# Editing a minibinder against a Phytomonas isochorismatase-like protein

The target is an isochorismatase-like domain-containing protein from an unclassified Phytomonas.

Target sequence: MSRLASHYSKCKTAFLTVDLQLAFMNRISNFSNCVFVSNRMASFHAILPQQTKFIATEQYPKGLGHSVNELIIPQDGYVVEKSKFSCIVPDVAKHITDVDTVTVLGIEGHVCVLQTVSDLLDLKKRVFVLVDGVGSQKEMDLKMALDLMRTWGPNCVLTTSESFILQMIKDASDEEFKKVSKLLRDPHPVPI

Starting binder: SEVDKDYAGLSWLQRVALFLARIANRLKGKIPEKDARKFTRKLFSKIVNMSDEEFDKFRKKFD

This is the structural model for those sequences.
Amino acid sequence: MSRLASHYSKCKTAFLTVDLQLAFMNRISNFSNCVFVSNRMASFHAILPQQTKFIATEQYPKGLGHSVNELIIPQDGYVVEKSKFSCIVPDVAKHITDVDTVTVLGIEGHVCVLQTVSDLLDLKKRVFVLVDGVGSQKEMDLKMALDLMRTWGPNCVLTTSESFILQMIKDASDEEFKKVSKLLRDPHPVPI
Amino acid sequence: SEVDKDYAGLSWLQRVALFLARIANRLKGKIPEKDARKFTRKLFSKIVNMSDEEFDKFRKKFD
């Protein structure tokens, strides 16, 4: 079994975008990066639609608003409303029964992201946290959450969206590589 | 184009996101929200395979 995001066979990879909602837009300094990385993953899903799924969650949208208009959700993507901090509610869980690998990005790193990663590891998924797309209102909360997840063993991988995507593709001669390389040229709105 | 000032300096993905957000905003209150979401998500499926030049021509049809 490869240590890298890959391939494989019949199991799919899910791209999970956590709670990129209107109430947080002006409260998280890298919110625009979270949206950008999620949109990068939505575009990557469109390049590999048979091997991947796209899932976005919304925490209590009656109070926090829906996903921001700038968030791209693929036509075949799922949007799941929840009240729990963890995204692993029945409506998400049913979509990942055939999934062995999950990418996680969004907000907040120390709340919904952290608890979601913990639950995914309990479900025996391999989790890739796309750190260039994770934010918290306070930098120390984010730092401590990432430091904690760094201790969660070989199936909890902290990486970047570019590194993850190129792990999935692996080969510059792949016909999908041209679409992916165009996608990866775009700089993050807030420098990383 | 002179009307393209808001897109100036944006990367391709940022231009796509801005375009789709503007379409969603124009449809707000004119059709049910779920139909507006279906429309913009369908537009994205079409756009993702376009070149930069194809996309710039395409988005201008909605001006």

All structures and binding effects here are computed, not measured.

## The binder's second helix and its neighbours

Q: Step 1 is A17G. The binder's Ala17 only grazes the target's Asn39, Glu70 and Ile72. Does its methyl group matter?

A: Predicted binding is essentially unchanged, and the starting design remains the running best. Gly17 brushes the target's Asn69 and Glu70, so the methyl probably contributes little.

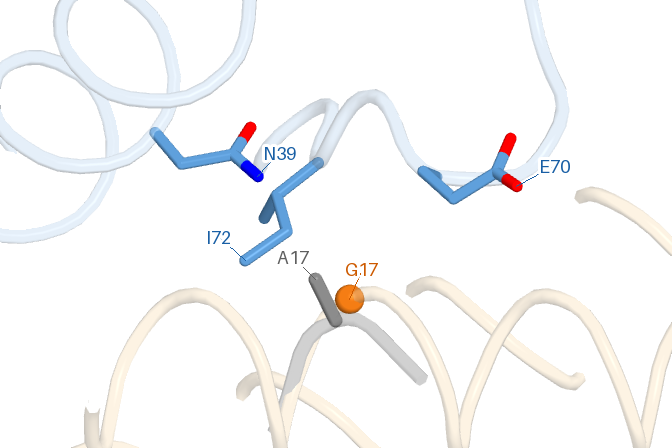
A17G near the target's Asn39, Glu70 and Ile72, with the old side chain gray, the new one orange and target residues blue. Dashes in these pictures mark polar contacts in a single prediction; a bond that most other predictions lack is treated as absent in the text.

Q: The binder's Leu13 rests against the target's Phe36, Asn39 and Arg40, and its backbone hydrogen-bonds to Asp186. What does L13K do in step 2?

A: The modelled interaction gets much weaker, with no reliable placement for the binder. Lysine probably fits poorly, replacing a branched hydrocarbon with a positive charge near Arg40.

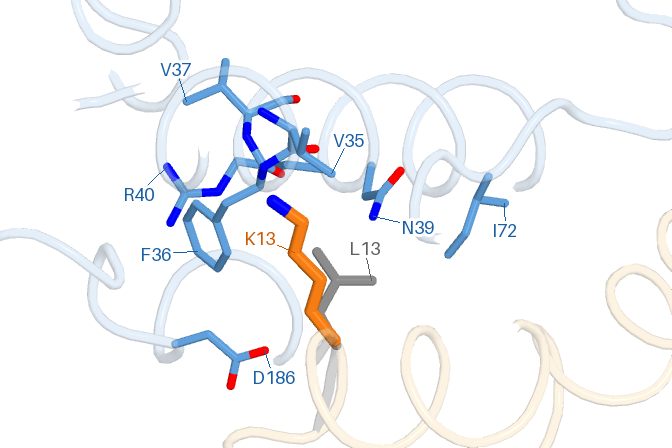
L13K overlaid on the earlier complex, by the target's Phe36, Asn39, Arg40 and Asp186.

Q: Step 3 is A21Y+F44L. The binder's Ala21 meets the target's Asn69 and Glu70, while Phe44, in its third helix, covers Ala42, Ser43 and Ile72. How does the pair fare?

A: It is a far poorer predicted binder, with an uncertain position. Tyrosine may crowd the target's loop, or leucine may underfill the ring's space.

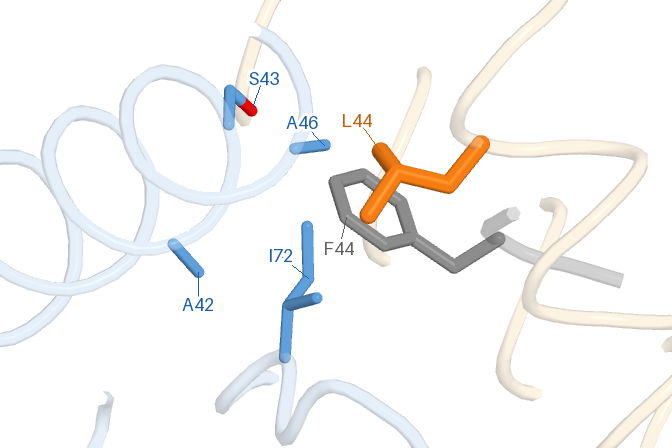
F44L beside the target's Ala42, Ser43, Ala46 and Ile72.

Q: The binder's Leu20 and Phe44 both touch the target's Ile72. What follows from L20E+F44H in step 4?

A: The modelled interface deteriorates, and no dependable arrangement emerges. Both edits bring polar groups to a hydrophobic side chain, a plausible cost that cannot be divided between them.

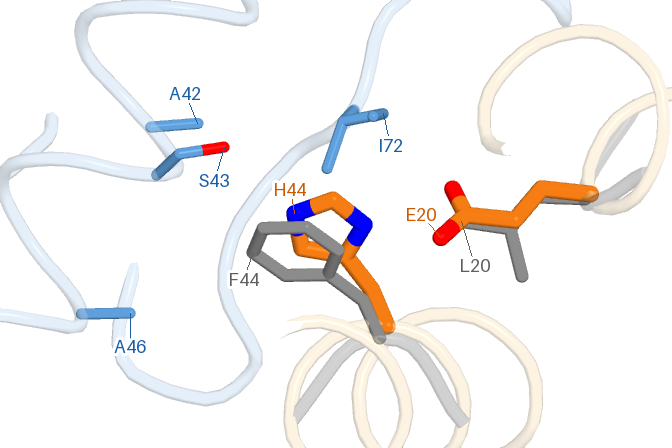
L20E+F44H overlaid on the earlier complex, near the target's Ala42, Ser43 and Ile72.

Q: Step 5 is Q14M+A17E. The binder's Gln14 skims the target's Pro189, and Ala17 lies lightly against Asn39, Glu70 and Ile72. What happens?

A: The variant is predicted to bind more weakly and cannot be placed reliably. Glu17 may be repelled by the target's Glu70, though Met14 could also contribute.

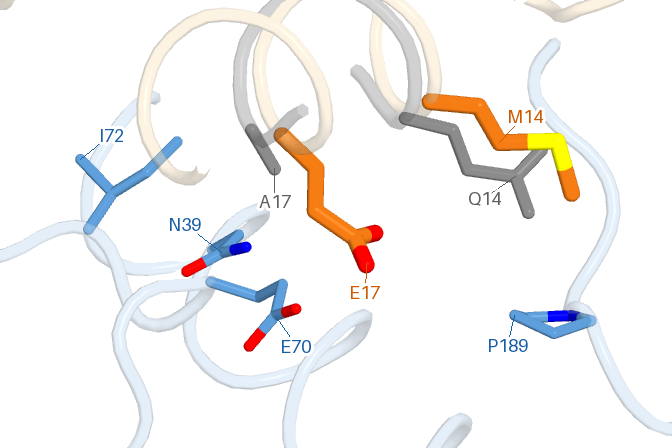
Q14M+A17E overlaid on the earlier complex, with the target's Asn39, Glu70, Ile72 and Pro189.

## The target's Asn69 loop and Phe36 patch

Q: Step 6 is A21Y+M50D. The binder's Ala21 sits on the target's Asn69 and Glu70, and the backbone of Met50 hydrogen-bonds to Lys182. What is the effect?

A: The pair is predicted to be harmful, leaving the binding geometry uncertain. Tyr21 is shared with step 3, which casts suspicion on its bulk without isolating it.

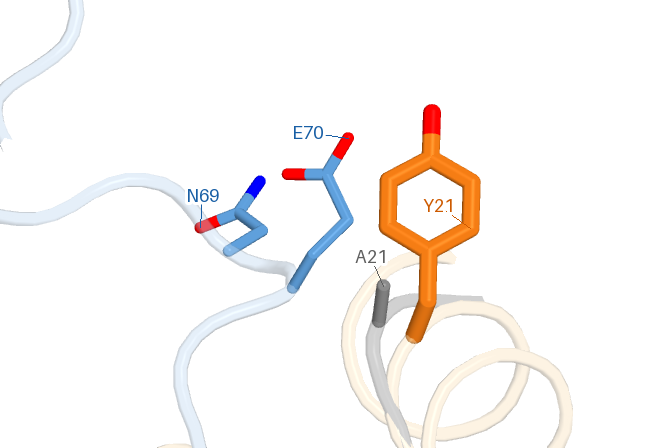
A21Y facing the target's Asn69 and Glu70.

Q: What about A21V alone in step 7, at that same contact with the target's Asn69 and Glu70?

A: The modelled interaction gets weaker, and the binder finds no clear position. Valine branches close to the backbone, which may suit both the helix and this close approach less well than alanine.

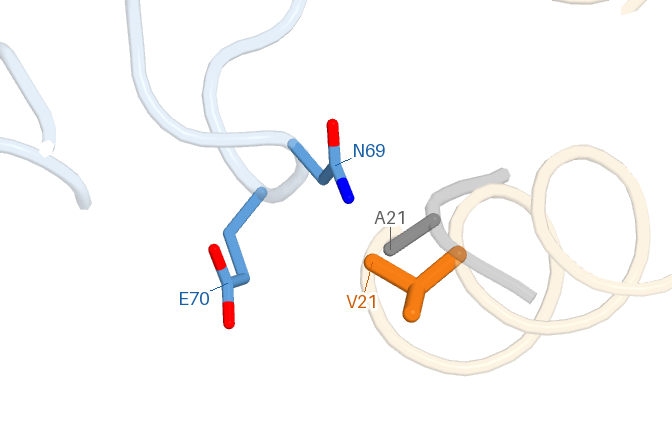
A21V next to the target's Asn69 and Glu70.

Q: Step 8 is L13A, shortening the binder's leucine that lies on the target's Phe36, Asn39 and Arg40. How does that go?

A: Predicted binding becomes far weaker, without a trustworthy complex. Together with L13K, this suggests that the site needs hydrophobic bulk as well as freedom from charge.

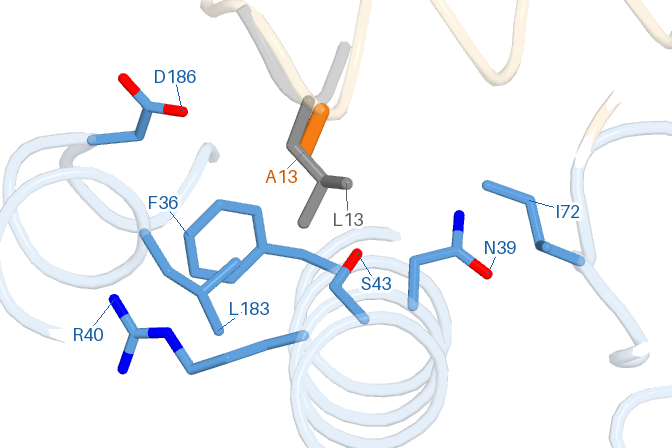
L13A among the target's Phe36, Asn39, Arg40 and Leu183.

## Around the target's Ile72, Ala46 and His66

Q: Step 9 is D6V+A17P. The binder's Asp6, in its first helix, has no lasting target contact, and Ala17 grazes Asn39, Glu70 and Ile72. What results?

A: The modelled interface improves greatly, and this becomes the running best. Pro17 nestles against the target's Ile72, while Val6 makes no lasting contact. The binder's Leu13 gains Leu183, Ala24 gains Asn69, and Arg37 hydrogen-bonds to the backbone of Leu71. Meanwhile its Leu20 loses Ile72, Arg41 stops packing against Gln75, and Phe44 loses Ala42.

Proline usually disturbs helices, but here its ring may supply nonpolar contact and reseat the binder. Neither edit is tested alone.

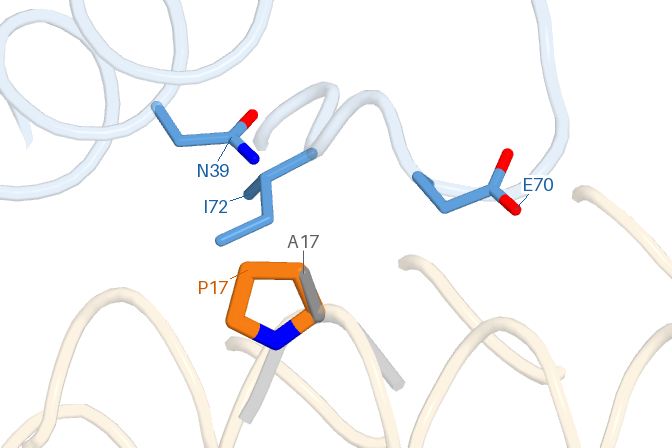
A17P by the target's Asn39, Glu70 and Ile72.

Q: The binder's Val48 rests on the target's Ala46. What does V48F do in step 10?

A: It is predicted to be very harmful, and the placement becomes unreliable. There is probably too little room for a ring against the target's helix.

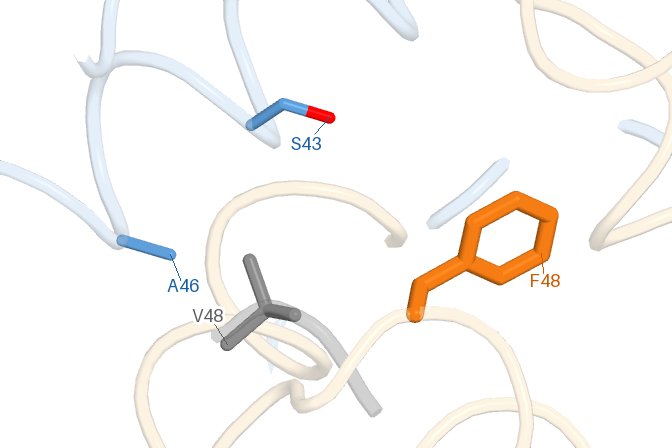
V48F overlaid on the earlier complex, opposite the target's Ser43 and Ala46.

Q: Step 11 is A24P+K42L. The binder's Ala24 contacts the target's Asn69, and Lys42 just reaches Gln75. How do these edits fare?

A: The modelled interface deteriorates sharply, with no convincing arrangement. Proline this far into the second helix may break its backbone hydrogen bonding, although losing the lysine could matter too.

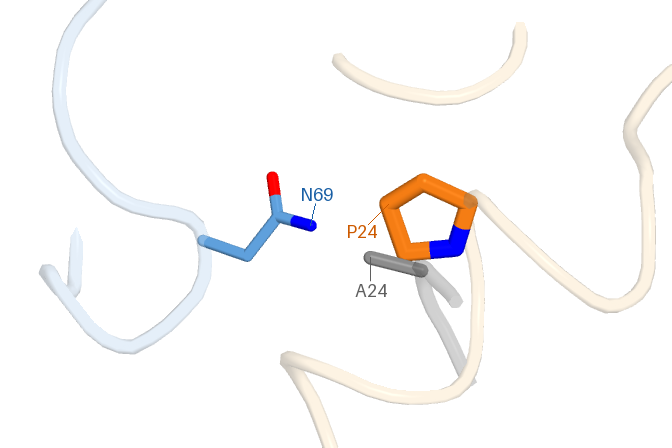
A24P beside the target's Asn69.

Q: The binder's Glu33, in its third helix, makes only glancing contact with the target's His66. What comes of E33Y in step 12?

A: The variant is predicted to bind much more tightly and takes over as the running best. Tyr33 lies against His66, and its broad aromatic face probably complements the histidine ring better than a flexible acid does.

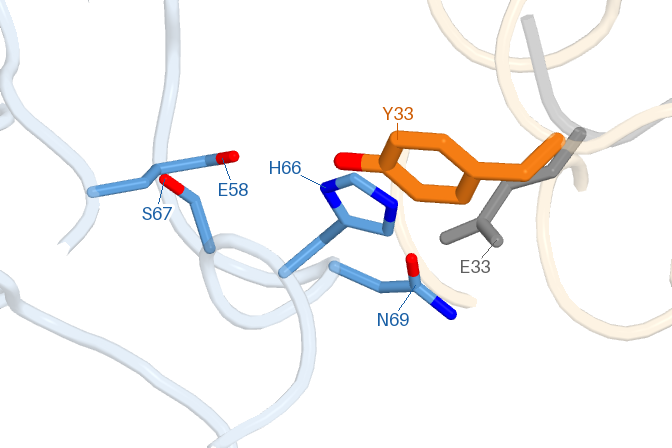
E33Y with the target's Glu58, His66, Ser67 and Asn69.

Q: Step 13 is P17A+Y33D. The binder's Pro17 now contacts the target's Glu70 and Ile72, and Tyr33 contacts His66. What changes?

A: The modelled interaction gets far weaker. Ala17 only brushes the target, Asp33 has no stable partner, and the binder's Arg37 loses its bond to the backbone of Val68. Its Leu20 regains Ile72 and Phe44 regains Ala42 and Ser43, apparently too little to replace the two rings.

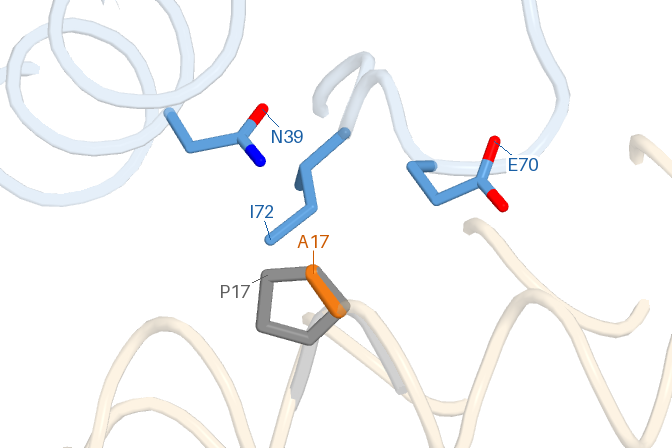
P17A near the target's Asn39, Glu70 and Ile72.

## Along the binder's second and third helices

Q: In the running best, the binder's Gln14 has no persistent target contact. What does Q14A do in step 14?

A: It gives a poorer predicted binder. Ala14 has no persistent contact either, so the contacts do not explain this.

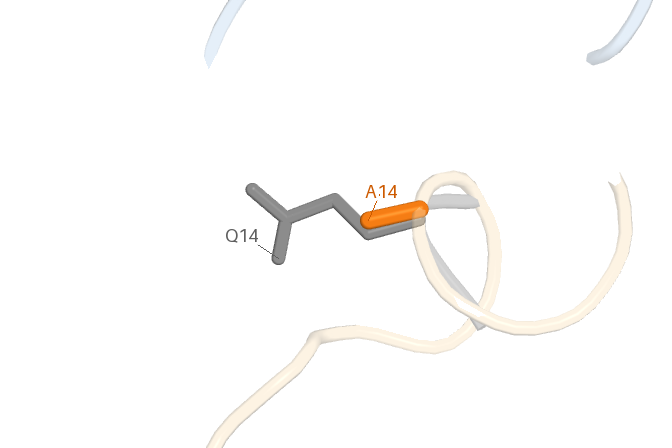
Q14A, with no target residue close enough to draw.

Q: Step 15 is P17A+A21M. The binder's Pro17 sits on the target's Glu70 and Ile72, and Ala21 on Asn69 and Glu70. What is the outcome?

A: The design is predicted to bind far more weakly. Met21 keeps alanine's partners, the binder's Leu20 regains Ile72, and its Asp52 forms a salt bridge with Lys182, but Ala17 makes only faint contact. As in step 13, losing proline is a likely cause, though the accompanying edit prevents certainty.

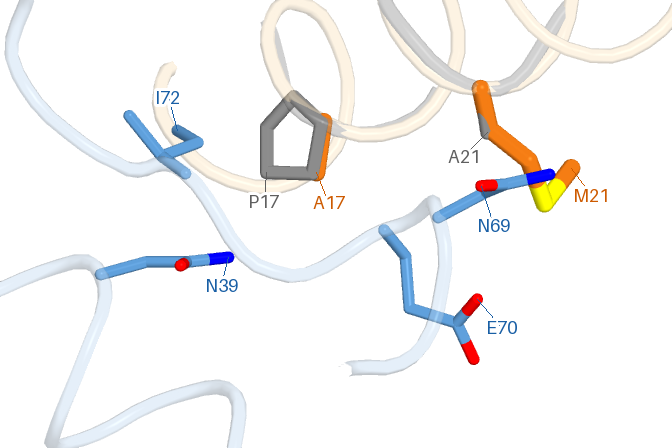
P17A+A21M beside the target's Asn39, Asn69, Glu70 and Ile72.

Q: Step 16 is R37Y+R41V. The binder's Arg37 hydrogen-bonds to the target's backbone at Ser67, Val68 and Leu71, Arg41 does so at Pro74, Gln75 and Gly77, and both lean on Ile73. What happens?

A: The modelled interface deteriorates severely, and the binder's position becomes uncertain. Arginine's long reach and multiple donors suit exposed backbone carbonyls, a role that tyrosine and valine probably cannot fill.

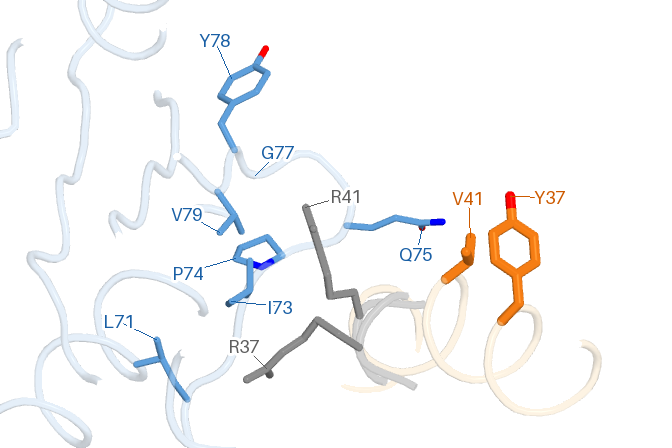
R37Y+R41V overlaid on the earlier complex, along the target's Leu71, Ile73, Pro74, Gln75 and Gly77.

## The interface as a whole

The overall best comes from step 12 and carries D6V+A17P+E33Y. It is a far better predicted binder than the start, with a confidently modelled interface.

Final binder: SEVDKVYAGLSWLQRVPLFLARIANRLKGKIPYKDARKFTRKLFSKIVNMSDEEFDKFRKKFD

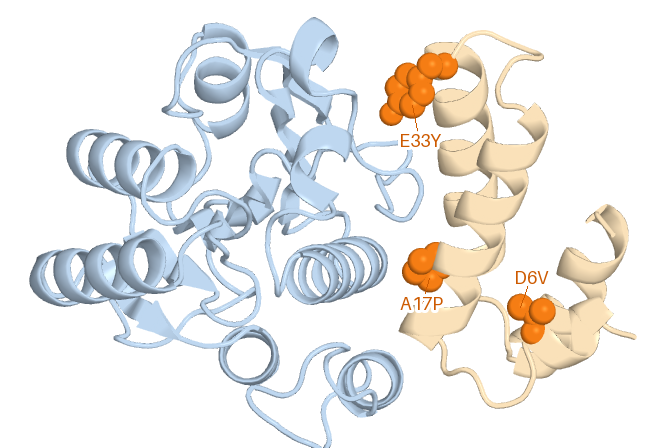
The final complex, with the target pale blue, the binder pale orange and side chains that differ from the start as orange spheres.

The predictions favor a binder that combines close nonpolar packing with hydrogen bonds to the target's loop backbone. The clearest preferences are leucine at binder position 13, against the target's Phe36 patch, and tyrosine at 33, against His66. Paired edits also support Pro17 and Phe44 against the target's Ile72, and Arg37 and Arg41 along the stretch from Ser67 to Gly77.

The predictions also favor keeping the binder's Ala21 and Val48 compact and retaining Gln14, whose role is unexplained. They argue against shrinking or charging position 13, branching at 21 and a ring at 48. Less certainly, they disfavor acids at 17 or 20, polar replacements for Phe44, and proline at 24.